The target was CsoR, a copper-sensing transcriptional repressor from Eubacteriales, with this sequence: MNSDKQKALQTLKTCRGQVEAIIKMLEDERYCIDISNQIIAAQGLLKKANKLILTQHMHHCLKEAASNEVERDVKIEEVVGIVNKLIDK

The starting design was a minibinder of 69 residues: MSNKEELEEIEKEYIKSEKKLDKLEKKITKLFKNGKTTSKEVLKLIKAEKVTDKQLKKLAKAFVKVLKE

Here is the predicted structure of the unmutated complex.
């Protein structure tokens, strides 16, 4: 597992722990703004993990295009799809 | 500047913005453990995420240019 995938995995594990803590905050009837802030922080970790996965994938596409012409069009379409998802949001 | 050189420059800027965002995320993770995450720190996180999102879109476009060569 490469460095970006290792970082994404650890980020997702941290996010899992934050979600469990947020569940406990709800059970303890903590102040709703405090809960909302913690939810927004957990969302940030999911976005970070997704960005790590997407950037790793873009680097992989570039490496494969240089060494395997047969899959080049497929890789270009995947990258275009990622760009469109980022723009549309 | 070539498409590969442009990609390298854009990725340097993306990495720089991601490092700033990472520092904020680590600070918020510590505040989270102590139950002290604040609206001010969340607003800083949202602003930094918007900057990094813009840079990621630029980075994806730069990758497409190199792939289409």

The site was a long, mostly helical surface, and the binder laid two helices along it. Near the turn between them, binder F32 rested against target Q18, A21, I22 and Q38, while binder V42 and I46 covered target I40. In the middle, acidic binder residues faced target K47, K48 and K51. Further along, the second helix met a hydrophobic patch that included target M58, L62, V79 and V83.

Every structure and binding outcome here came from a structure prediction model, with nothing measured in the lab. Each mutant carried one swap and was compared with the parent, meaning the best design up to that point.

The first swap was L56→R, in the second helix, where the leucine lay against target K51 and L86. It was predicted to weaken binding greatly. The mutant could not be placed on the target with confidence, so it offered no contacts to interpret. A positive charge was probably unwelcome between a lysine and a hydrophobic side chain.

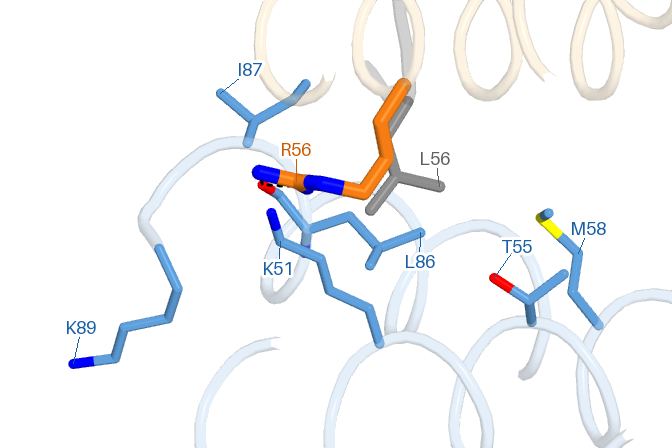
L56→R, with the old side chain in gray, the new one in orange, and target residues including K51, M58 and L86 in blue. Throughout, dashed lines are the polar contacts of just the one model drawn; the text goes by what most predictions agree on, which may be fewer bonds.

Near the end of the same helix, V66→L replaced a valine that touched target L62. Predicted binding stayed about the same, and the parent was kept. Leucine met that same residue, so its extra carbon apparently found nothing new to cover.

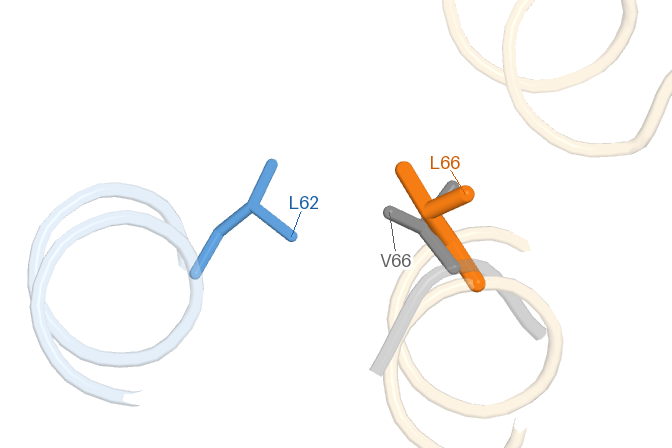
V66→L beside target L62.

Over on the first helix, E11→S shortened a glutamate that formed a hydrogen bond with target H59. The prediction was for much weaker binding, and no reliable pose emerged. Serine may have been too short to reach the histidine, but without a pose the cause remained uncertain.

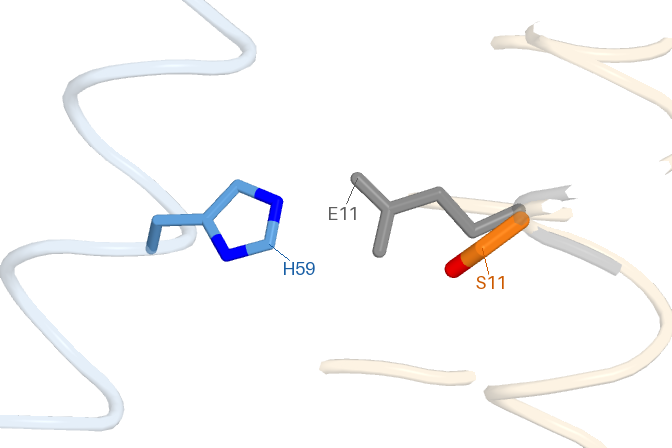
E11→S near target H59, with the mutant laid onto the parent's pose.

Binder L45, in the second helix, only grazed target I40 and A41, and L45→I moved the branch in its side chain. This made little difference to predicted binding. Isoleucine had no consistent contact with the target, suggesting that the leucine's light touch had contributed little.

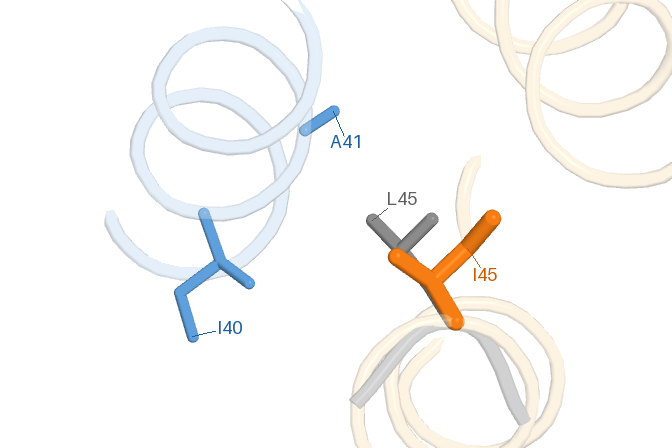
Binder L45→I near target I40 and A41.

L45→W put a much larger side chain at that same loose contact with target I40 and A41. It was predicted to weaken binding. Tryptophan did settle against target I40, A41 and G44, but binder E49 lost its salt bridge to target K47, binder T52 left target K51, and binder K57 lost its hydrogen bond to the backbone of target L86. Making room for the ring may have shifted the rest of the helix.

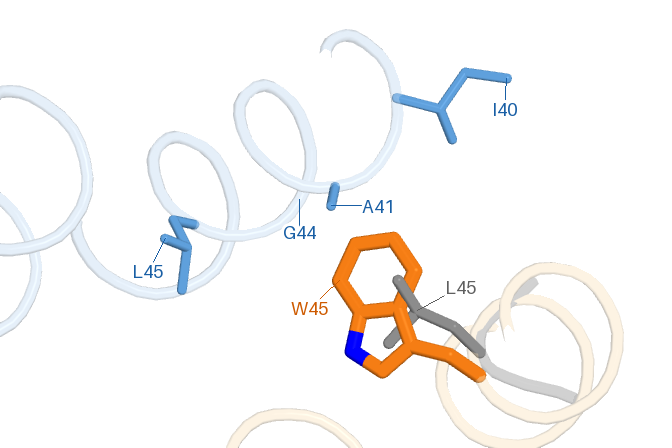
Binder L45→W with target I40, A41, G44 and L45.

V64→A trimmed a valine that sat against target V79 in the hydrophobic patch. Modelled binding weakened. Alanine merely brushed target I76, and contacts rearranged along the helix, with binder L56 moving from target L86 to V83. The valine's two methyl groups had probably filled space that alanine left open.

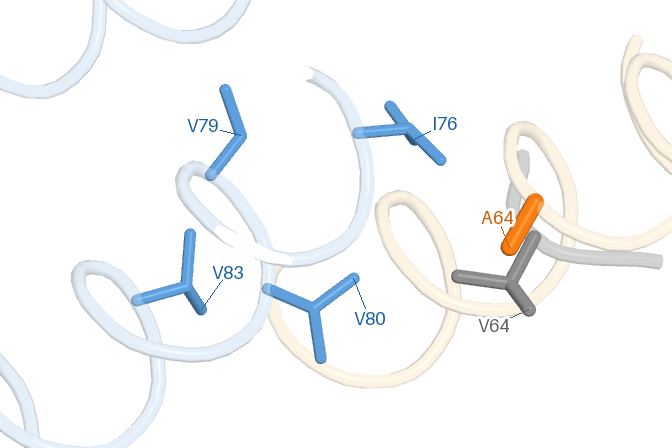
V64→A among target I76, V79, V80 and V83.

Back at the leucine between target K51 and L86, the next mutant carried L56→I. Binding was predicted to be essentially unchanged. Isoleucine kept both partners and added target T55. Set beside the arginine result, this suggested that hydrophobic character mattered more here than exact shape.

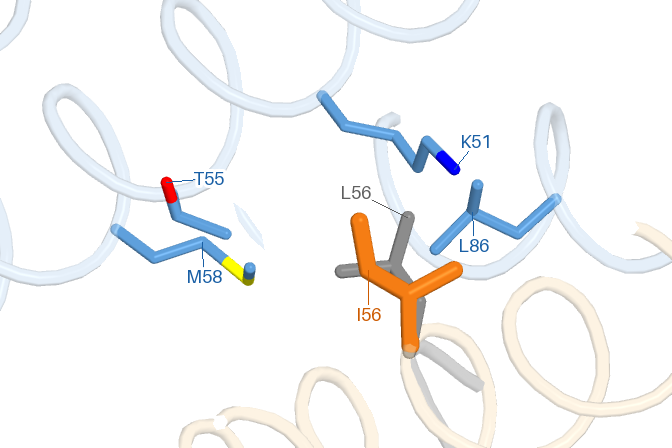
L56→I with target K51, T55, M58 and L86.

L59→Q introduced a polar amide in place of a binder leucine that only skimmed target T55. Predicted binding fell sharply. Glutamine made glancing contact with target T55 and H59, while binder Y14 lost target T55 and binder D53 lost its salt bridge to target K47. The leucine may have helped hold the binder's helices in position, a job that would need little direct contact with the target.

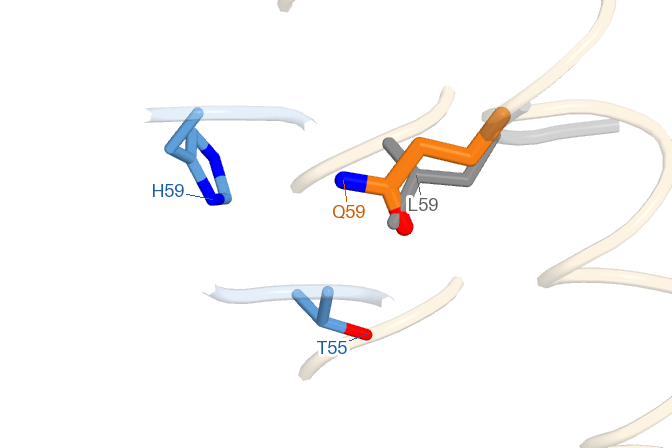
Binder L59→Q near target T55 and H59.

Its neighbour A60 was tucked against target M58 and V83, and A60→K made that side chain long and charged. The swap was predicted to weaken binding. Lysine reached target V80 and V83 and formed a hydrogen bond with target N84, but it left target M58, and binder L56 and K57 each lost an interaction with target L86. The new bond apparently did not make up for disturbing a close fit.

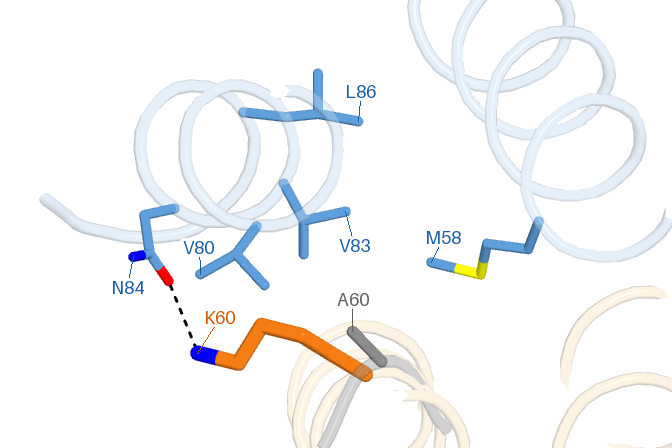
A60→K with target M58, V80, V83, N84 and L86.

L45→Y returned to the binder leucine at the fringe of target I40 and A41. In predicted binding, this mutant was about level with the parent, which stayed in place. Tyrosine lay on target G44 and made a hydrogen bond to its backbone. That gain may have offset losses elsewhere, including the contact between binder T52 and target K51.

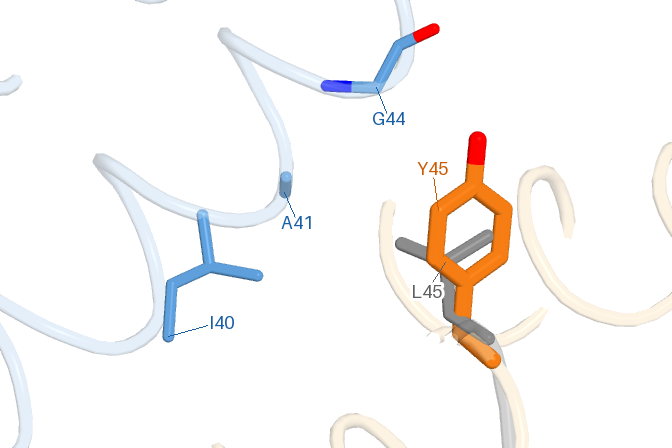
Binder L45→Y with target I40, A41 and G44.

F63→L removed an aromatic ring that nestled against target M58, H59 and L62. A large loss of binding was predicted. Leucine kept target M58 and L62 and picked up V79, but it no longer touched H59, and binder V66 came away from target L62. Hydrophobicity alone seemed insufficient here, and the ring's breadth probably mattered.

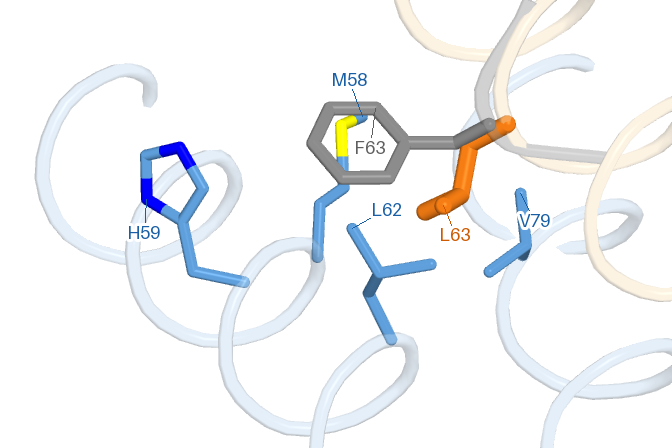
F63→L among target M58, H59, L62 and V79.

In the charged middle of the site, E49→I replaced a glutamate that formed a salt bridge with target K47. This was predicted to weaken binding severely. Isoleucine hardly reached target G44, K47 and K51, and binder K57 lost its hold on target L86. A nonpolar group likely suited these lysines poorly. The missing bridge could not be the whole reason, since L45→Y had lost it too at no apparent cost.

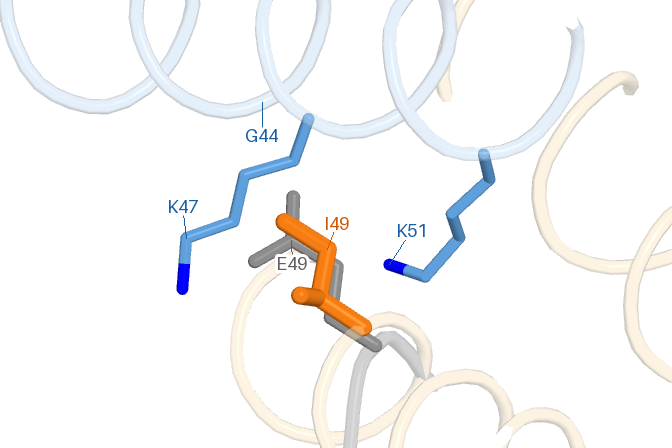
E49→I facing target G44, K47 and K51.

With F63→K, the ring that covered target M58, H59 and L62 gave way to a flexible, charged chain. Computed binding was far weaker. Lysine formed a hydrogen bond with target H59 and still touched L62, but it lost M58, and binder E11 lost its own bond to the histidine. Both swaps at this position pointed toward a need for a broad nonpolar surface.

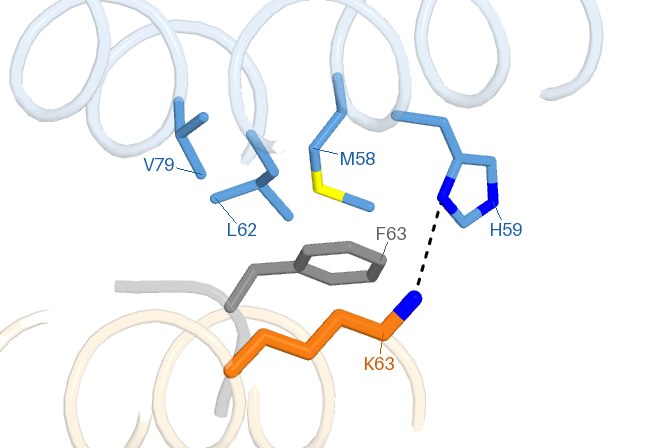
F63→K among target M58, H59, L62 and V79.

One helical turn along came L67→M. The leucine touched target C61, L62 and V79, and its backbone formed a hydrogen bond with target R72. The swap was predicted to strengthen binding, and this mutant became the parent. Methionine gave up the hydrogen bond but kept the packing partners and added target A65, K75 and I76. Its flexible, unbranched chain probably followed the pocket more closely. Distant contacts shifted as well, with binder F32 exchanging target Q18 for M25.

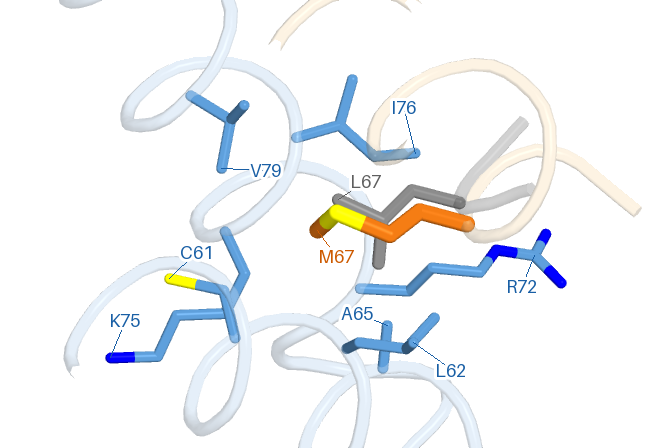
L67→M with target C61, L62, A65, R72, K75, I76 and V79.

On this new parent, L45→F changed the binder leucine that still only brushed target I40 and A41. Predicted binding dropped steeply. Phenylalanine lay on target G44, while Y14, E18 and T29 in the binder's first helix lost their respective contacts with target T55, K51 and Q18. The ring may have imposed bulk without tyrosine's compensating hydrogen bond, although the two were tried on different parents.

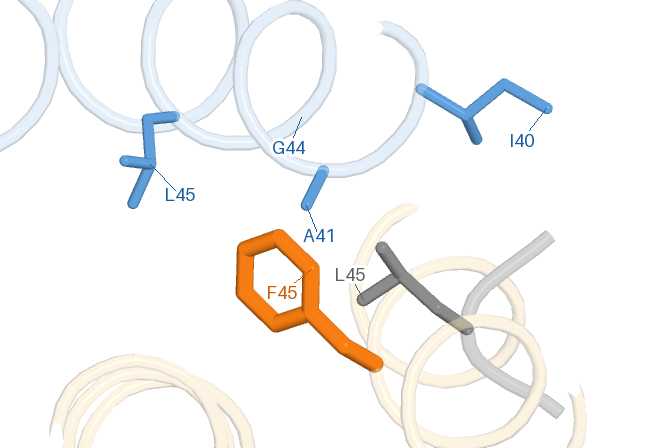
Binder L45→F with target I40, A41, G44 and L45.

M67→W placed a double ring where methionine touched target C61, L62, A65, K75, I76 and V79. Binding was predicted to weaken. Tryptophan gained target M58 but lost A65 and K75, so the rigid ring seemed unable to follow the same contour.

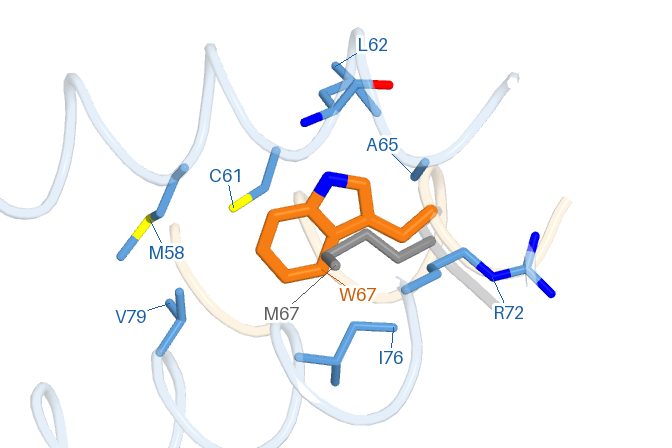
M67→W with target residues including M58, C61, L62, I76 and V79.

E11→N revisited the glutamate that was hydrogen-bonded to target H59. The swap left predicted binding much as it was and was not carried forward. Asparagine made no lasting target contact, though binder L7 now met target L62. The bond to the histidine thus looked dispensable, at least in this parent, and the contacts did not explain why serine had fared so differently.

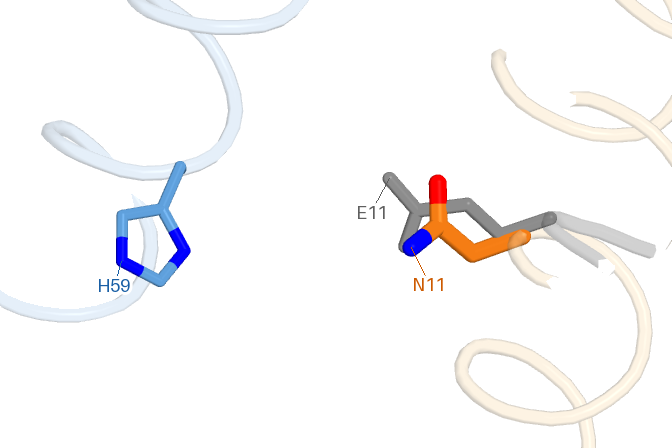
E11→N beside target H59.

M67→F put a single ring in the methionine's pocket, between target C61, L62 and A65 on one side and K75, I76 and V79 on the other. It was predicted to weaken binding greatly. Phenylalanine reached target R72 but lost K75 and V79, and binder K68 came off target I76. Shape was a likelier cause than size, since the larger tryptophan had cost less.

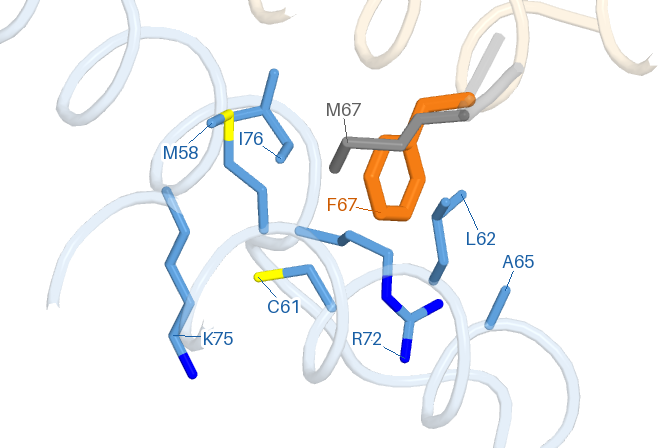
M67→F with target residues including C61, L62, A65, R72, K75 and I76.

Next door, K68→R exchanged one positive side chain for another where the binder leaned on target I76. This was predicted to strengthen binding, and the swap was kept. Arginine touched the same isoleucine, and the salt bridge from binder E49 to target K47 disappeared. Arginine's broad, flat tip may have covered the isoleucine better, but the contacts did not account for the gain.

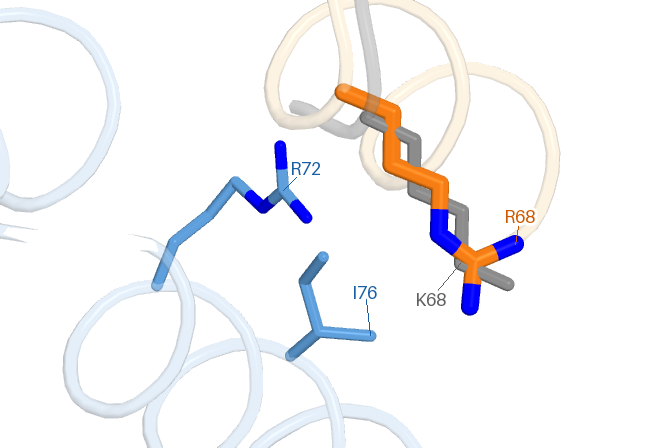
K68→R near target R72 and I76.

That mutant, carrying both L67→M and K68→R, was the best design overall. Its interface was modelled with confidence, and it was predicted to bind far more strongly than the starting design. Its sequence was: MSNKEELEEIEKEYIKSEKKLDKLEKKITKLFKNGKTTSKEVLKLIKAEKVTDKQLKKLAKAFVKVMRE

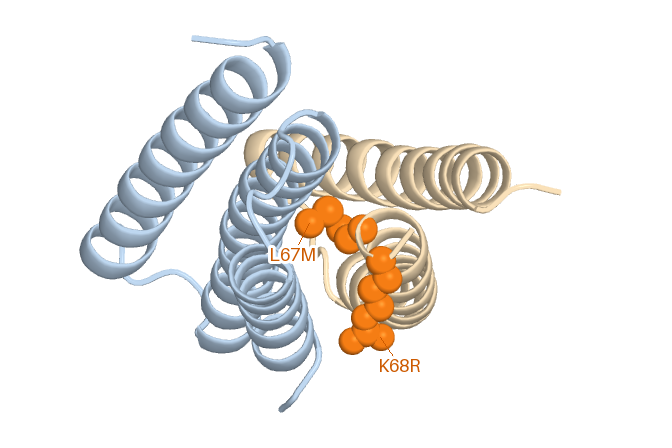
The final complex, with the target in pale blue, the binder in pale orange, and the side chains from L67→M and K68→R as orange spheres.

So what did this target want from a binder? At the hydrophobic patch, the predictions favored closely fitted side chains on the second helix. That meant leucine or isoleucine at 56, a small alanine at 60 against target V83, phenylalanine at 63 over target M58 and L62, and valine rather than alanine at 64. They favored flexible methionine at 67, followed by arginine at 68 beside target I76, while position 66 accepted valine or leucine. Leucine at 59 was also worth keeping, despite its slight contact at the start.

In the middle, the favored design faced the target's lysines with acids, pairing binder E18, D22 and D53 with target K51, K48 and K47, respectively. Binder F32, V42 and I46 supplied packing near the turn. None of these positions was swapped, so their value was inferred from contacts alone, but nearby at 49, glutamate was strongly preferred to isoleucine.

The predictions argued against positive charge at binder positions 56, 60 and 63, leucine at 63, glutamine at 59, serine at 11, and phenylalanine or tryptophan at either 45 or 67. Several of those swaps made new contacts while others were lost along the helices, so the predictions favored a fit across the whole interface over extra contact at any one spot.